Researcher: What is the target, and where does the binder sit?

Modeller: It is a bacterial HPt (histidine phosphotransfer) domain-containing protein. The site is mostly helical, with a hydrophobic patch bordered by acidic side chains. All the structures and binding effects here are computer predictions, not laboratory measurements.

Researcher: The target sequence is MDFQALADNLGFDLEEFKELVELFVDTGTADLNSVFSAIEEKDADKATKAVHSLKGASGNLGFMEVHQIAKKMEIDARNNRLEEISEPAKLIREKLKAISDQLNG

The starting binder, a nanobody, is QVQLAETGGGLVQPGGARTLSCAASESTSGIYKMGWYRQAPGKPRELVAEIFRSGRTNYGDSLKGRFTISRDNAANTVNLQMNNLAPEDTALYYCNARSLDPAGFQEYWGQGTQVTVSS

A model of the two together, with the target as the first chain:
């Protein structure tokens, strides 16, 4: 993924955009932990809130693959289909790791 | 909703020093940048210093070298050390924070703290 292009589209210089990416990885990881906890607790409201946060942050920064996955997860969580969000959450975790690795390269 | 509280303003003699502090009222998990701006009467508000989550800092061009911004994560505060103050530094100093939350990018301002440099 092209951090420079994403930064340009949002009107940030690259260095400031990287600060936002670091924030996104940190808060997104916390959101994913909340999603997995919510699944274990069978708490659809907790899952919905955590996914909503992921959806918003990813969309605002232009991480559209994460955004689209989170968007479907939010629908499933809101409808108490928690069995449907475990695998998408794992996929987002992989994508956050890739984003984090690129941030450090 | 983040609320910012500034402390440390007041009267100071030329050549003196002062530390301003800004405390956030609640969790700052979405905040990626905090900083200080100032506004003297009849002038536009200008950047004094800012600090990012990473610790990276920026300073206003004319202020570099006399002012130092730092962050105390344990106290959830941002501090501005001002040295060798001159009458030109007299202004209302504002804390600023920028965050990204699910609804989008947000900006917060404190009420301001007055620093007056006079003989």
């Amino acid at each position: 993924m092209d951090f420079q292009a994403l930064a340009d589209n949002l009107g940030f210089d690259l260095e400031e955009f990287k600060e936002l990416v670091e924030l996104f990885v940190d808060t997104g990881t916390a959101d994913l932990n909340s999603v997995f906890s919510a699944i274990e607790e069978k708490d659809a409201d907790k899952a919905t809130k955590a996914v909503h946060s992921l959806k918003g942050a990813s969309g605002n920064l232009g991480f559209m693959e994460v955004h689209q996955i989170a968007k479907k997860m939010e629908i499933d969580a809101r409808n108490n289909r928690l069995e449907e969000i475990s695998e998408p959450a794992k996929l987002i975790r992989e994508k956050l790791k890739a984003i984090s690795d690129q941030l450090n390269g | 909703q983040v609320q910012l509280a500034e402390t440390g303003g007041g009267l100071v003699q030329p050549g003196g020093a002062r530390t301003l502090s800004c405390a956030a009222s609640e969790s700052t998990s979405g905040i990626y940048k905090m900083g200080w701006y100032r506004q003297a009467p009849g002038k536009p508000r200008e950047l004094v210093a800012e600090i990012f989550r990473s610790g990276r800092t920026n300073y206003g061009d004319s202020l570099k070298g006399r002012f130092t911004i730092s962050r105390d994560n344990a106290a959830n505060t941002v501090n501005l050390q001002m040295n060798n103050l001159a009458p030109e530094d007299t202004a209302l100093y504002y804390c600023n924070a920028r965050s990204l939350d699910p609804a989008g990018f947000q900006e917060y301002w404190g009420q301001g703290t007055q620093v007056t440099v006079s003989s």

Numbering runs sequentially along each chain, with no antibody scheme. How do the two meet?

Modeller: In the nanobody's CDR1, Y32 rests on target E16 and L20, and K33 forms a salt bridge with E16. In CDR2, F52, S54 and R56 gather around target E19, while R53 reaches L23 and D26. In CDR3, L100 lies against target L20, N60 and L61, P102 against S53, and F105 against F12 and L20.

Researcher: Each round alters the parent, the best design so far. What does S29N+I31F+S54N do?

Modeller: It is predicted to diminish binding sharply. Binder N54 keeps the serine's hydrogen bonds to target E19, position 29 stays marginal, and 31 still has no steady contact. The contacts don't explain the loss.

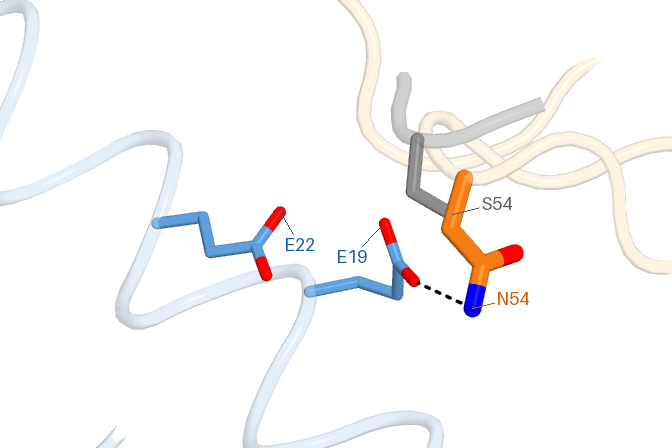
S54N near target E19 and E22, with the old side chain gray, the new one orange and target residues blue. Only one of the repeated predictions is pictured each time, with dashes for its possible hydrogen bonds; only those that persist from model to model count as bonds in the text.

Researcher: And G30I+K33L+L100I?

Modeller: That is predicted to bind far worse, with no reliable placement on the target. Leucine cannot keep the salt bridge to target E16, and branched isoleucines may strain the loops, but the causes can't be separated.

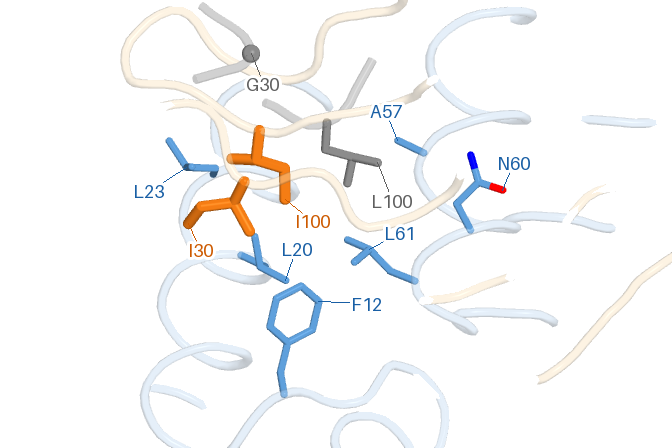
L100I and G30I with target L20, L23, N60 and L61.

Researcher: What about R56F+L100Q+G104K?

Modeller: It is predicted to be severely damaging, and the binding geometry is uncertain. The binder loses the charge paired with target E19 and puts a polar glutamine where leucine met L20 and L61. Either could hurt.

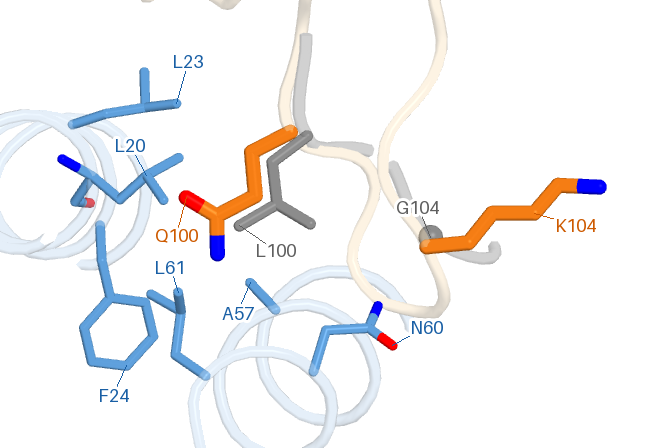
L100Q and G104K, laid onto the parent's pose, near target L20, N60 and L61.

Researcher: How does R53I+R56F+P102I fare?

Modeller: It is predicted to impair binding greatly, leaving no trustworthy arrangement. The arginines paired with target D26 and E19 both become hydrophobic, plausibly a poor match for an acidic rim. Losing the proline may also loosen CDR3.

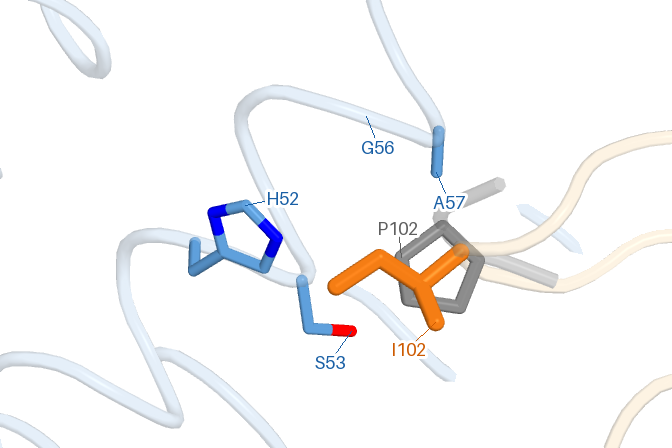
P102I beside target H52, S53, G56 and A57.

Researcher: What happens with S29G+Y32M+F52M?

Modeller: The variant is predicted to bind much worse and finds no dependable position. Flexible methionines replace the rings that covered target E16, E19 and L20, perhaps giving up a firm surface.

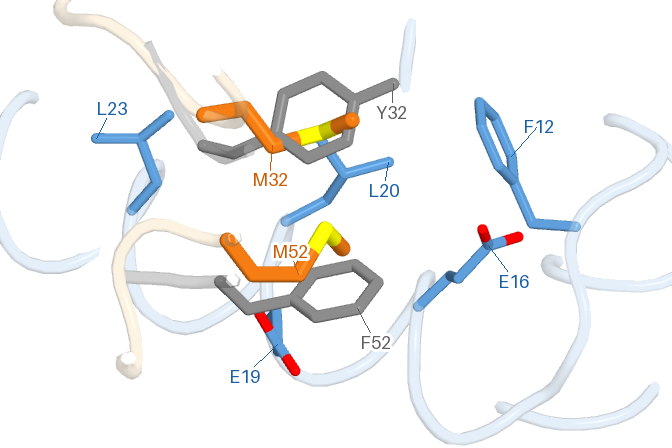
Y32M and F52M near target E16, E19 and L20.

Researcher: And S29R+R53K+S54D?

Modeller: This is predicted to be highly damaging, and the complex is poorly defined. Lysine preserves the charge facing target D26, but aspartate replaces a serine that hydrogen-bonded to E19, so repulsion is one possible cause.

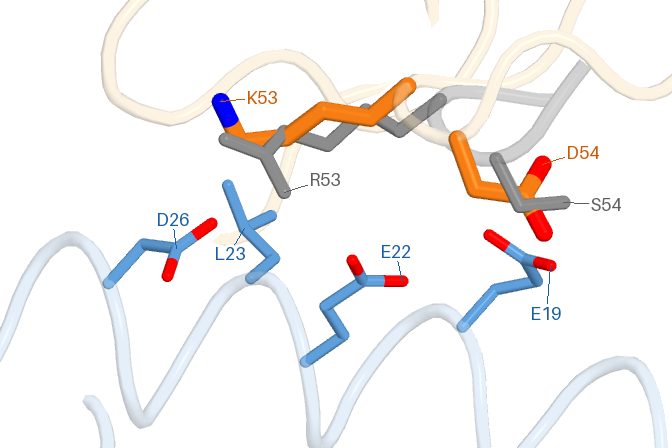
R53K and S54D facing target E19, E22, L23 and D26.

Researcher: What does I31L+L100W+D101Y do?

Modeller: It is predicted to improve binding and becomes the parent. Binder W100 keeps target L20 and L61, extends to L23, F24 and A57, and makes a backbone hydrogen bond with N60. Y101 also meets A57, while L31 has no steady contact. Fuller hydrophobic coverage probably outweighs the losses, which include binder R53's salt bridge to target D26.

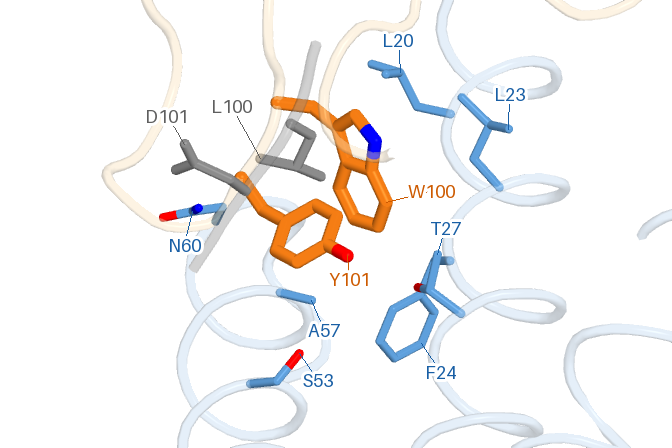
L100W and D101Y with target L20, L23, F24, A57 and N60.

Researcher: How about L31F+S54D+Y101W?

Modeller: It is predicted to diminish binding heavily, with no convincing docked structure. Aspartate again replaces the serine bonded to target E19, though the larger rings at binder 31 and 101 could also be responsible.

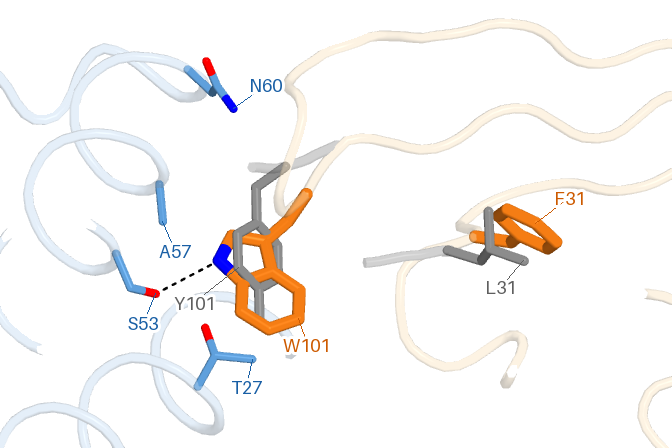
Y101W and L31F, shown with target T27, S53, A57 and N60.

Researcher: And G30N+R53Y+W100F?

Modeller: That is predicted to be advantageous and is carried forward. Binder F100 retains the tryptophan's contacts with a smaller ring. Where arginine lay only against target L23, Y53 also covers D26 and hydrogen-bonds to it. N30 merely grazes L23, so the tyrosine is a plausible contributor, though it isn't isolated.

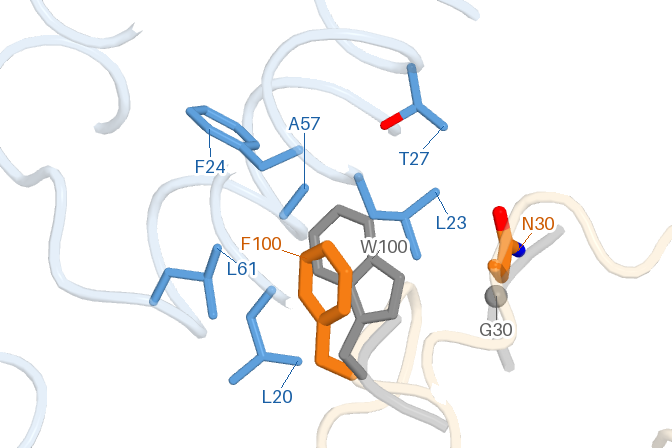
W100F and G30N near target L20, L23, F24 and L61.

Researcher: What comes of L31T+F100Y+F105V?

Modeller: It is predicted to bind worse. Binder Y100 keeps the phenylalanine's contacts and position 31 stays peripheral, but V105 holds only target F12, losing L10 and L20. The smaller side chain may leave that patch underfilled, or the new hydroxyl at 100 may be costly to bury.

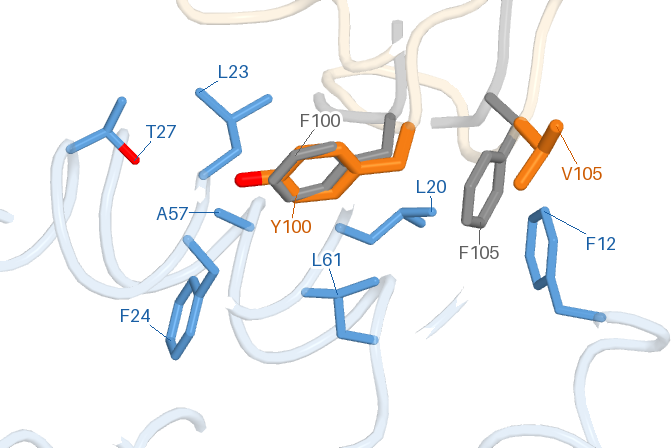
F100Y and F105V with target F12, L20, L23 and L61.

Researcher: What about K33N+F52N+S54H?

Modeller: It is predicted to impair binding severely. Binder N33 loses the salt bridge to target E16, N52 trades ring packing for a hydrogen bond to E19, and H54 leaves E19 for E22 and L23. Binder Y53 also loses target D26, suggesting that CDR2's fit is broadly disturbed.

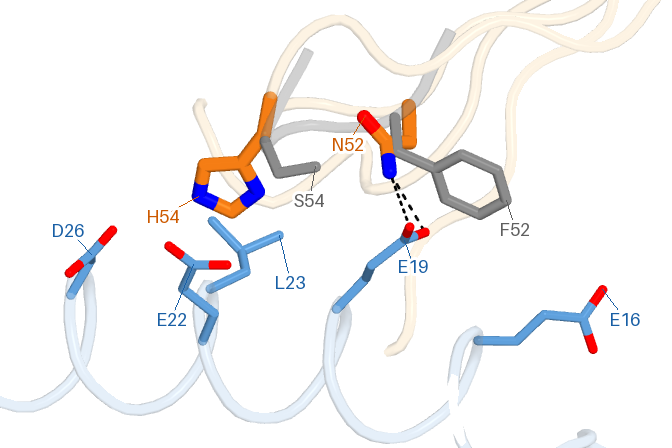
S54H and F52N near target E16, E19, E22 and L23.

Researcher: What does P102Y do alone?

Modeller: It is predicted to diminish binding. Proline only brushed target N60, whereas tyrosine lies along H52, S53 and G56. Binder residues 101 and 102 gain backbone hydrogen bonds with N60, and F100 loses its own. The added contact doesn't explain the decline.

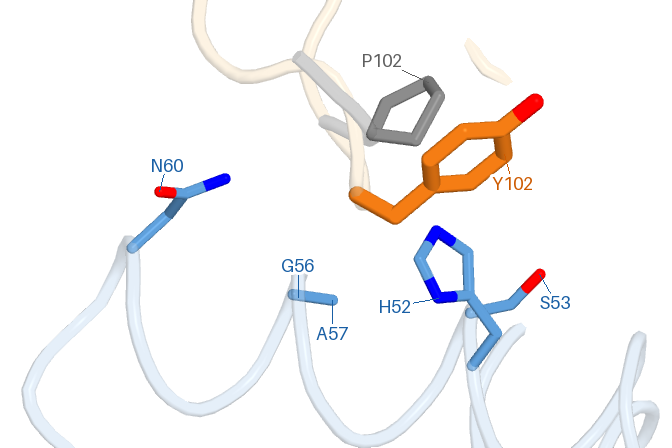
P102Y beside target H52, S53, G56 and N60.

Researcher: And Y101D+P102Y+A103R?

Modeller: This is predicted to boost binding, giving a new parent. Binder Y102 makes the same contacts as in the previous round. The restored D101 gives up the tyrosine's hold on target T27 and A57 for a backbone hydrogen bond with N60, which R103 just skims. Since P102Y alone is unfavorable, the gain depends on one or both companion substitutions. Perhaps the loop accommodates Y102 better without a neighboring tyrosine.

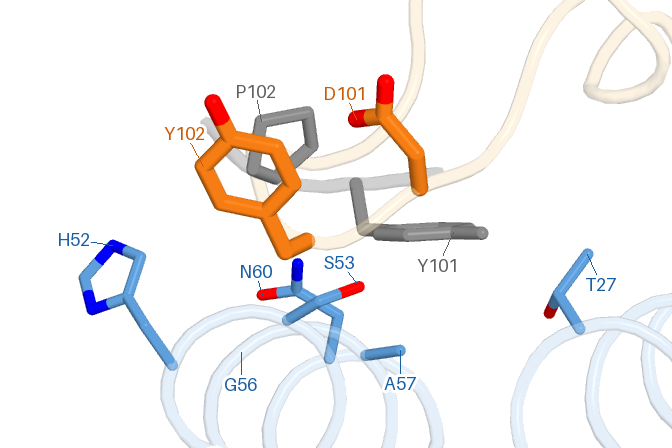
Y101D and P102Y with target T27, H52, S53, G56 and N60.

Researcher: How does Y53Q+R98Y+F100G do?

Modeller: It is predicted to be very damaging, and its placement is unreliable. Glycine removes the ring covering target L20, L23, A57 and L61, probably leaving a void. The ring against D26 and a positive charge near E16 disappear too.

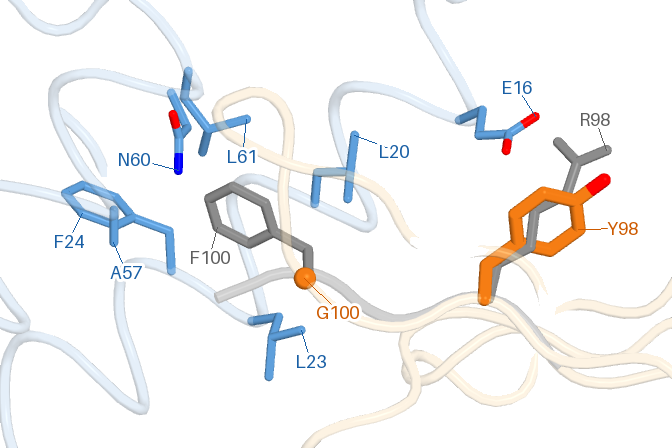
F100G and R98Y, laid onto the parent's pose, near target E16, L20, L23 and L61.

Researcher: What about S29D?

Modeller: It is predicted to be tolerated, with essentially no change, so the parent stays. Serine only skirts target L23 and T27, and aspartate only L23, consistent with a peripheral position.

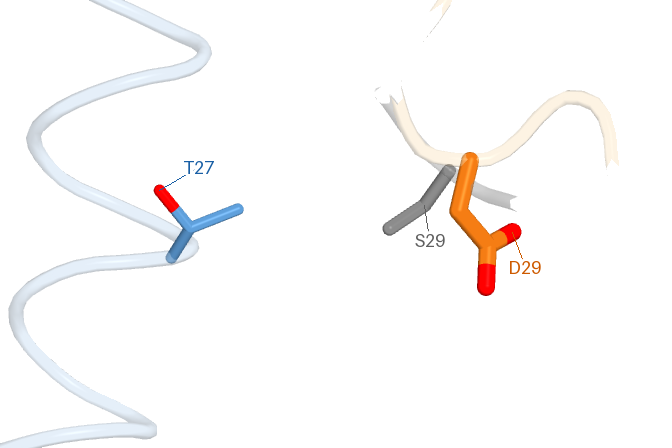
S29D near target T27.

Researcher: And K33G?

Modeller: That substitution is predicted to improve binding and is kept. The lysine's salt bridge to target E16 vanishes, but binder R98 forms one instead. Binder Y32 loses its hydrogen bond to E16 and reaches target F12, while F105 reaches L61. Glycine may leave its neighbors room to settle. The earlier leucine and asparagine came with other changes, so they don't test that idea.

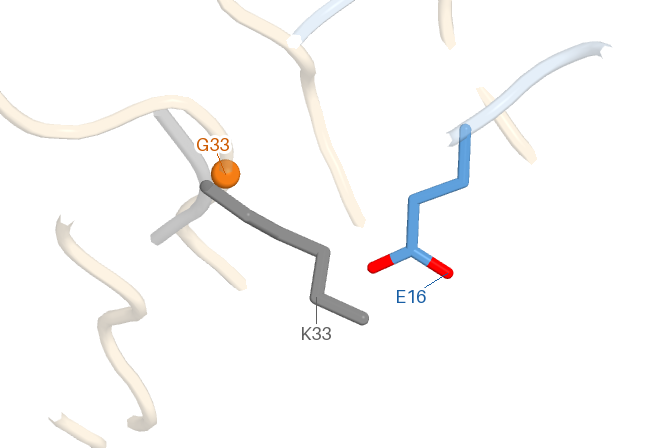
K33G near target E16.

Researcher: What does F52Y+Y53N+Y102R do?

Modeller: It is predicted to bind far worse. Binder R102 keeps the tyrosine's contacts, but Y52 loses target E16, and N53 gives up the packing on E22, L23 and D26 and the hydrogen bonds to E19 and D26. The weakened CDR2 contact is the likelier cause.

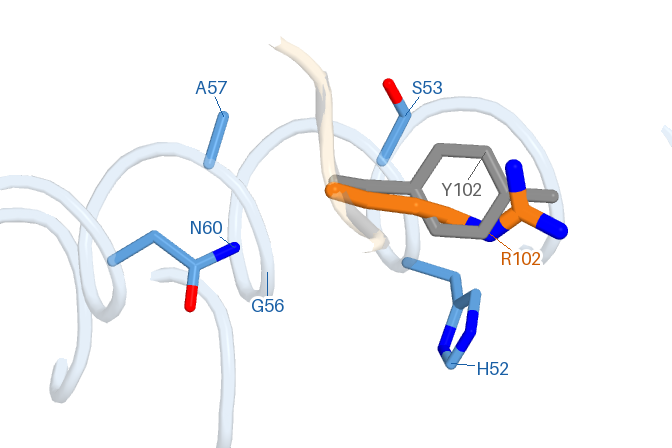
Y102R beside target H52, S53, G56 and N60.

Researcher: Which design comes out best overall?

Modeller: The round 16 design, carrying G30N+I31L+K33G+R53Y+L100F+P102Y+A103R. It is predicted to bind far better than the start, with a confidently modelled interface.

Its sequence is QVQLAETGGGLVQPGGARTLSCAASESTSNLYGMGWYRQAPGKPRELVAEIFYSGRTNYGDSLKGRFTISRDNAANTVNLQMNNLAPEDTALYYCNARSFDYRGFQEYWGQGTQVTVSS

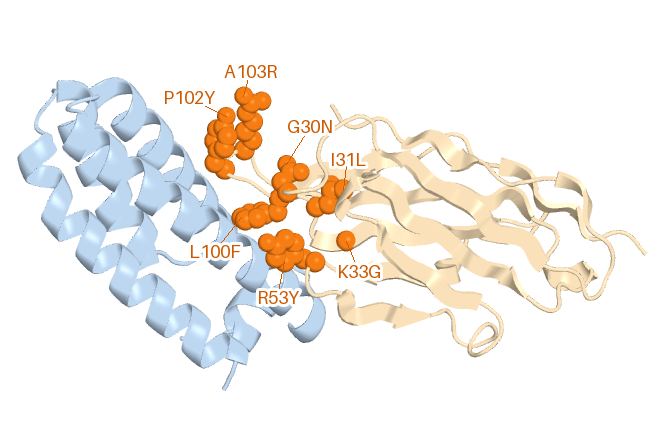
The final complex, with the target pale blue, the binder pale orange and side chains that differ from the start as orange spheres.

Researcher: So what does this target want from a binder?

Modeller: The predictions favor aromatic rings on its hydrophobic patch: binder F100 over target L20, L23, A57 and L61, with F105 and Y32 covering F12 and L20. At the acidic rim, they favor binder Y53 against target L23 and D26, F52, S54 and R56 around E19, and R98 paired with E16, with glycine at binder 33. Binder D101 and Y102 make backbone hydrogen bonds with target N60, but Y102 is favorable only alongside its neighboring substitutions.

The predictions discourage small or strongly polar side chains at binder 100, shrinking 105, losing the rings at 32, 52 or 53, aspartate at 54, and replacing R56 with a hydrophobic residue. Those warnings come from combined substitutions, so each is tentative.